Client: The target is a mycothiol-dependent maleylpyruvate isomerase metal-binding domain-containing protein from Actinoplanes.

Target sequence: MLREIDEATARLFDSLERLTDEDMRQPTLLPGWTRGHLITHLARGCGALTNLIHGLPPYVSQEVRNADIEAGAGRGAAELLADLTAANAVLRDAMAAAFDEESAGRWTAGDAFTADQAPVRRLSEVELHHVDLAVGYTANGWPAYYAGLELFEPLATWRQERLVGGGSAG

Starting nanobody, numbered sequentially: QVQLQESGGGLVQAGGSLRLSCAASGSISSFDVLGWYRQAPGKQRELVAVIIAGFPNYADSVKGRFTISRDNAKNTVYLQMDSLRPEDTAVYYCNADSWSYPGSEYWGQGTQVTVSS

Predicted complex (target, then binder):
Amino acid sequence: MLREIDEATARLFDSLERLTDEDMRQPTLLPGWTRGHLITHLARGCGALTNLIHGLPPYVSQEVRNADIEAGAGRGAAELLADLTAANAVLRDAMAAAFDEESAGRWTAGDAFTADQAPVRRLSEVELHHVDLAVGYTANGWPAYYAGLELFEPLATWRQERLVGGGSAG
Amino acid sequence: QVQLQESGGGLVQAGGSLRLSCAASGSISSFDVLGWYRQAPGKQRELVAVIIAGFPNYADSVKGRFTISRDNAKNTVYLQMDSLRPEDTAVYYCNADSWSYPGSEYWGQGTQVTVSS
Repeated sequence: MLREIDEATARLFDSLERLTDEDMRQPTLLPGWTRGHLITHLARGCGALTNLIHGLPPYVSQEVRNADIEAGAGRGAAELLADLTAANAVLRDAMAAAFDEESAGRWTAGDAFTADQAPVRRLSEVELHHVDLAVGYTANGWPAYYAGLELFEPLATWRQERLVGGGSAG
Repeated sequence: QVQLQESGGGLVQAGGSLRLSCAASGSISSFDVLGWYRQAPGKQRELVAVIIAGFPNYADSVKGRFTISRDNAKNTVYLQMDSLRPEDTAVYYCNADSWSYPGSEYWGQGTQVTVSS
């Protein structure tokens, strides 16, 4: 699990490093979000999952989450990548402290999102939103590990949507 | 896509209890965020209670009196309201959202709660 997250993150950064400031202002496959919005979301999501691993609420409120995404969305490529890089390092350290490769792939089924779901959630966020960035990466680029991974909701539904609704290539 | 319908509102005396229900037309396991908001006459809509990633959070005015819960098998979100006060009088709205997607927020039509002195 943790190795797969690292490899998925490296593929994401390979795509992002090629983008200009103007590219960051372009739309994604998600209505109303530019690449700046989506990259900011991926960065704030690191903090949310880090809080979850530490037994804390992931966000203060939905209003604060939405405001943080909007405030960060207009930044240039260098600022966006620096934010995502720093945020990802914090989450990666939190996952390495809480899990090993065996335990990171395990999660508890139930009514609540729990701390043991954070590694699977992160892998899914990276792989799903890499497709949404509309940078030439598609569901066909997903490793067999992720494509065959057992997912809890909503991740299972969201993966399926990109296979059937995101375009002919999935 | 998903429709939310509240029920369980009504008239109750101060100190009484009500349980609100919010039935979804689809799976509530598809949402990261499930919540209850309220709007009193002449006021802005305000957050009452929310579940984000399994963590409940409450407005200060309702802490210790209200409990939010979910039943994924019934596609239903609940608000248990105890020790009701006249200031809890409002229309209560169910809300569902996904924190990974823009524009994925859904609202119910609301249910009236009236607390008499």

Consultant: All structures and binding effects here are computed by a model, not measured.

Client: What does S100Y/P102Y do in CDR3?

Consultant: Predicted affinity falls, so the starting design stays. Its S100 hydrogen-bonds to target R121, E125 and H129, while P102 rests on target L30 and W33. Two tyrosines may be too bulky here, but the mutant has no reliable pose to show it.

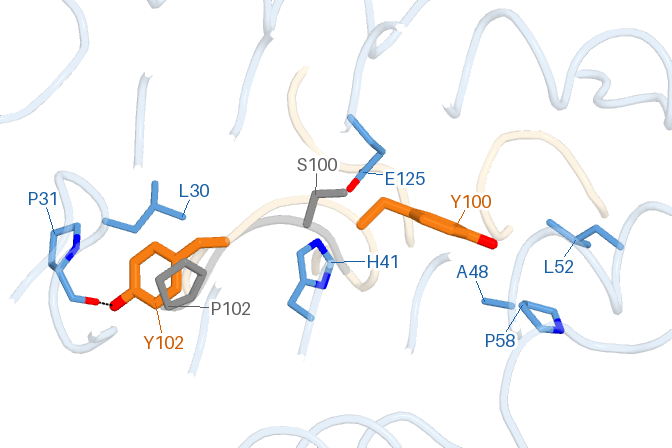
S100Y/P102Y near target L30, H41 and E125, with old side chains gray, new ones orange and target residues blue. Throughout, dashed lines are the polar contacts of just the one model drawn; the text goes by what most predictions agree on, which may be fewer bonds.

Client: And S29N in CDR1?

Consultant: The calculation favors it, making this the working design. Serine grazes target E153 and P154; asparagine also brushes G110, D111 and A112. Such faint contacts don't explain the gain, especially as binder S100 loses its bond to target R121.

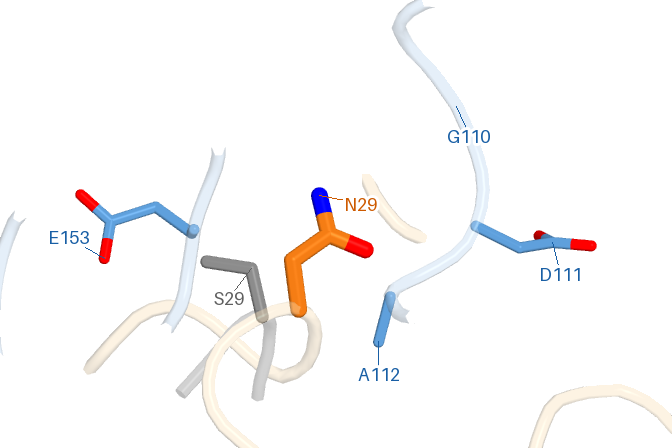
S29N beside target G110, D111, A112 and E153.

Client: What about P56I/S100D?

Consultant: It is disfavored by the calculation. Neither residue at CDR2 position 56 holds a steady contact. D100 gains a salt bridge to target R121 and a hydrogen bond to H41, but sits near the negative E125, formerly serine's hydrogen-bond partner. That repulsion may outweigh the gains.

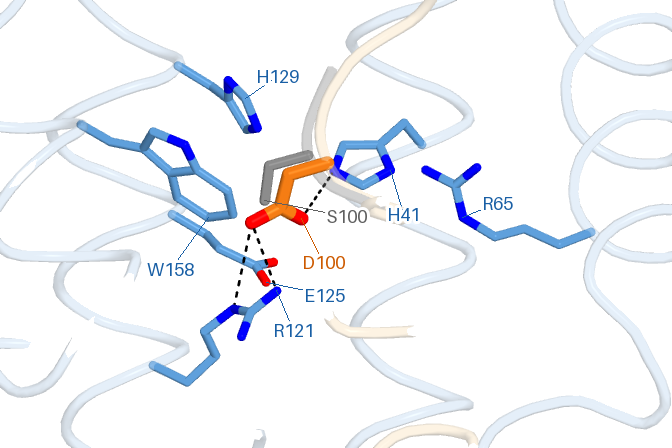
S100D among target H41, R121, E125 and W158.

Client: How does G54P/P56I/Y101R fare?

Consultant: Predicted affinity rises, and all three mutations enter the working design. The pose shifts, and CDR2's P54 packs against target Q117, R121 and F152, where glycine had no stable contact. I56 only skims target D111 and A112. R101 trades tyrosine's packing and hydrogen bonds for a salt bridge to target E161, despite the positive R162 nearby. This mutant alone can't divide the credit.

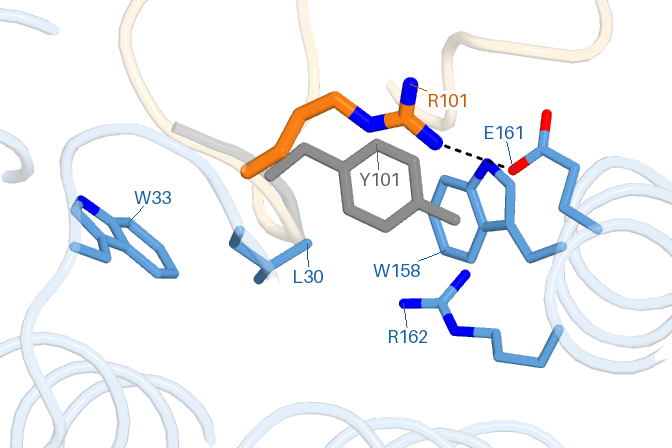
Y101R near target L30, W158, E161 and R162.

Client: Suppose we revert with N29S/P54G/I56P?

Consultant: Predicted affinity falls sharply. The binder moves, losing N29's packing on target E153 and T157 and everything P54 touched. R101 is still present, so it appears insufficient by itself.

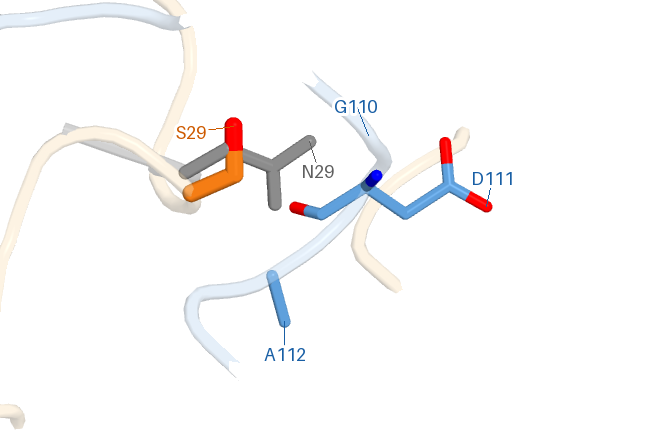
N29S near target G110, D111 and A112, with the old binder overlaid on the new pose.

Client: What happens with R101F?

Consultant: The calculation strongly disfavors it. Phenylalanine lies against target L30, H129, W158 and R162 but cannot form the salt bridge to E161. Arginine and the original tyrosine both bond to that glutamate, suggesting that packing alone is not enough here.

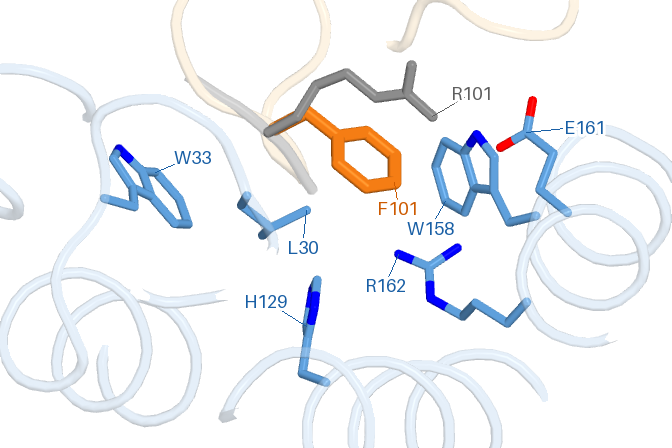
R101F among target L30, H129, W158, E161 and R162.

Client: And S30D/F31M/D32P in CDR1?

Consultant: Predicted affinity drops steeply. Binder S30 and F31 only graze the target around W158, but D32 forms a salt bridge with target R121. Proline removes that charge and could distort the loop, though without a dependable pose no single mutation can be blamed.

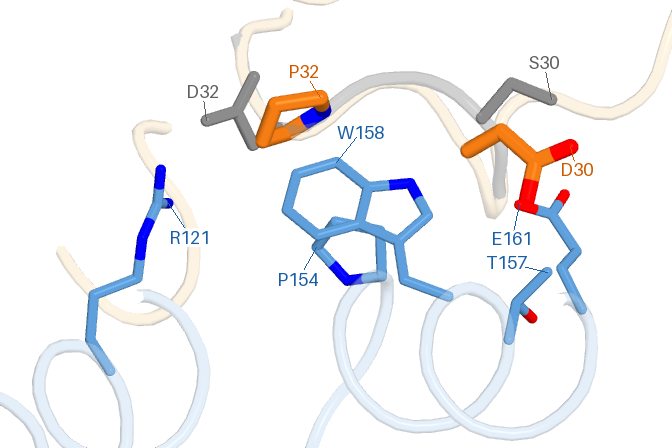
D32P and S30D overlaid on the earlier pose, near target R121, W158 and E161.

Client: What about N29S/P54G, keeping I56?

Consultant: That is heavily disfavored by the calculation. S29 merely brushes target E153, and G54 brushes A112 in place of proline's packing on Q117, R121 and F152. I56 apparently can't make up for losing the pair.

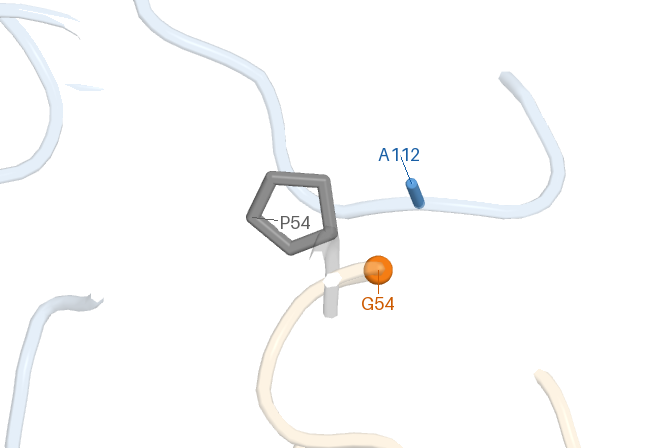
P54G beside target A112, with the old binder overlaid on the new pose.

Client: What does F31R give?

Consultant: A large fall in predicted affinity. The model cannot place this mutant with confidence. Phenylalanine's slight contact with target P154 and W158 doesn't explain that; it may instead support CDR1's shape.

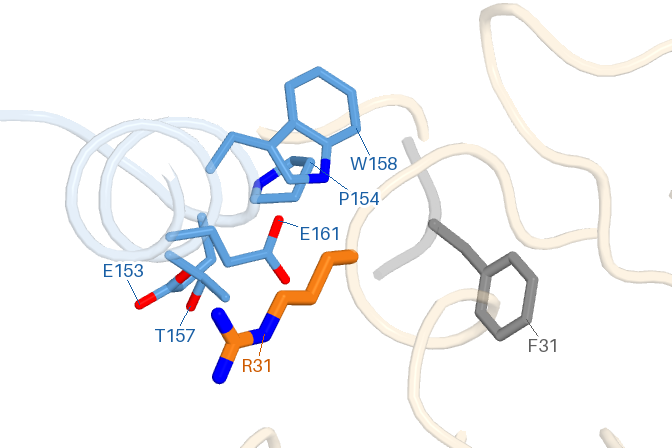
F31R overlaid on the earlier pose, near target P154, W158 and E161.

Client: And P54R?

Consultant: Predicted affinity falls a long way. The pose changes, and arginine lies on target T114, away from Q117, R121 and F152. A long, positive side chain probably suits proline's niche beside target R121 poorly.

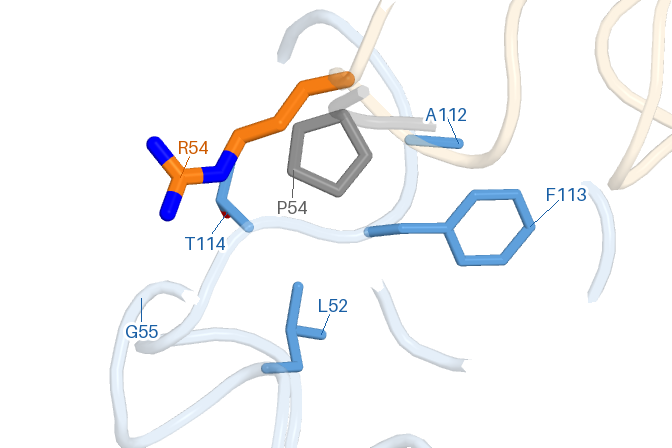
P54R near target F113 and T114, with the old binder overlaid on the new pose.

Client: How about P54I/S98L?

Consultant: The calculation is strongly against it. In CDR3, L98 packs against target W158, which serine only grazed, but the binder shifts and I54 ends up on target T114. Hydrophobicity alone may not replace proline's compact ring, although L98 could share the blame.

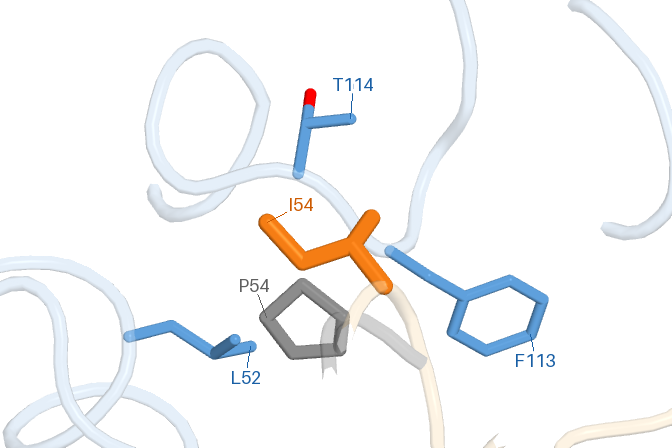
P54I near target L52, F113 and T114, with the old binder overlaid on the new pose.

Client: What comes of D32K/P102Y?

Consultant: Predicted affinity falls markedly. No trustworthy pose emerges. Lysine would put a positive charge by target R121, aspartate's salt-bridge partner, and tyrosine might crowd target L30 and W33, where proline sits. Either could be responsible.

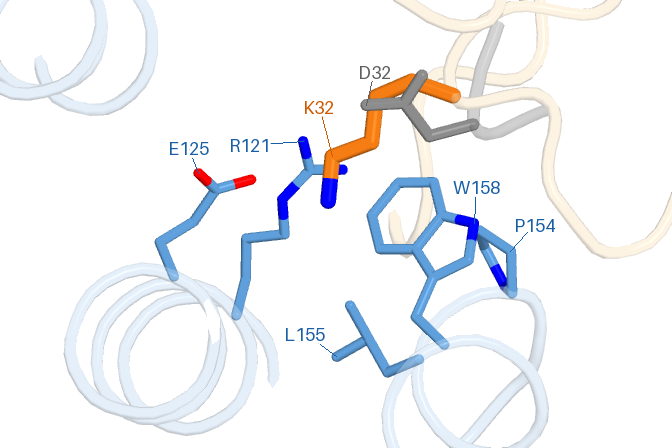
D32K overlaid on the earlier pose, near target R121, E125 and W158.

Client: And F31K?

Consultant: It is strongly disfavored by the calculation. Lysine reaches target D111 in a shifted pose, while binder N29 loses its packing on target E153 and T157. As with arginine, a charged replacement may unsettle CDR1.

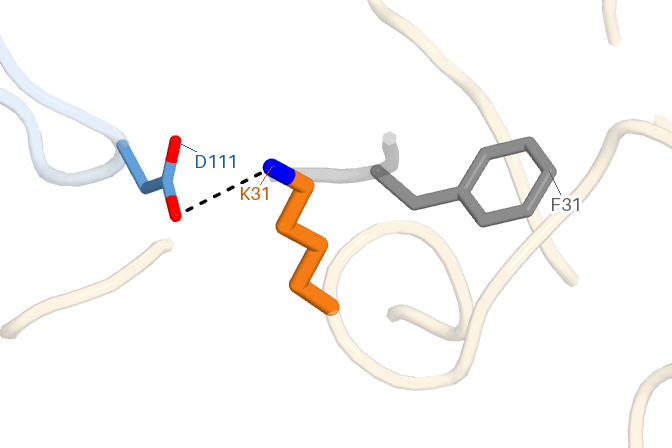
F31K beside target D111, with the old binder overlaid on the new pose.

Client: What about S30N/P54F/N57R?

Consultant: Predicted affinity ends up far lower. N30 still just brushes target W158. In CDR2, R57 hydrogen-bonds to the backbone of target L52, where asparagine had no lasting contact. F54 keeps target Q117 and F152 but not R121, and binder A53 loses its backbone bond to that arginine. The larger ring may be displacing the loop, though it isn't tested alone.

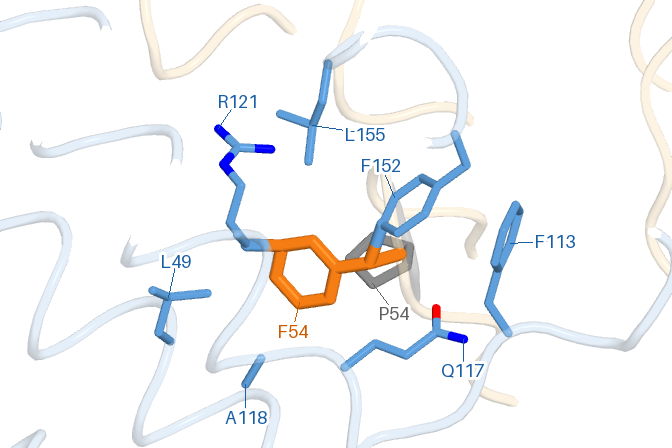
P54F among target F113, Q117, R121 and F152.

Client: How does F31L/P102R do?

Consultant: Predicted affinity falls. L31 grazes only target P154. R102 keeps target W33, loses L30, and adds a hydrogen bond to the G32 backbone and a salt bridge to E70. Those gains may not repay losing the phenylalanine or proline's rigidity.

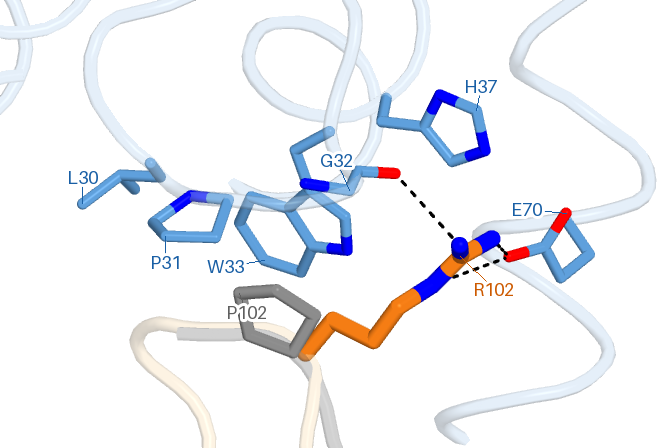
F31L/P102R's arginine near target G32, W33 and E70.

Client: And D32G/S100D?

Consultant: The calculation favors it, and both mutations join the working design. G32 gives up the salt bridge to target R121 but also removes a negative charge near E125. D100 replaces serine's hydrogen bond to target E125 with a salt bridge to R162, despite E161 nearby. S100D was disfavored alongside P56I, when it sat near target E125, so its value seems to depend on its surroundings. Neither mutation is isolated here.

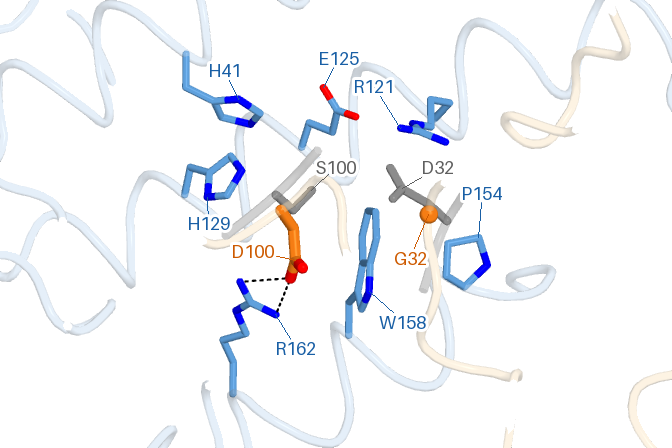
D32G/S100D near target R121, E125, W158 and R162.

Client: Which design is best overall?

Consultant: That one, S29N/D32G/G54P/P56I/S100D/Y101R, with a confidently modelled interface and much higher predicted affinity than the start.

Its sequence: QVQLQESGGGLVQAGGSLRLSCAASGSINSFGVLGWYRQAPGKQRELVAVIIAPFINYADSVKGRFTISRDNAKNTVYLQMDSLRPEDTAVYYCNADSWDRPGSEYWGQGTQVTVSS

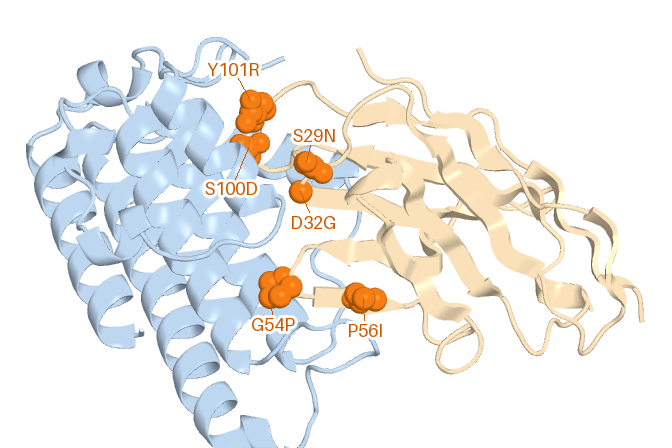
The final complex, with the target pale blue, the binder pale orange and side chains that differ from the start as orange spheres.

Client: So what does this target want from a binder?

Consultant: The predictions favor a compact proline at binder position 54, against target F113, Q117, A118, R121 and F152, with hydrophobic I52 and F55 covering the patch around target L52. In CDR3 they favor D100 and R101 pairing with target R162 and E161, and P102 against W33. Binder W99 packs against target H41, Y59, R65 and W158, and D97 pairs with R65, though neither was varied. In CDR1 they favor N29, F31 and, together with D100, glycine at 32.

They disfavor positive charge at binder position 31, arginine at 54 and phenylalanine at 101. Other replacements for P54, and larger residues at 102, also fare poorly in the calculation, though only tested in combination.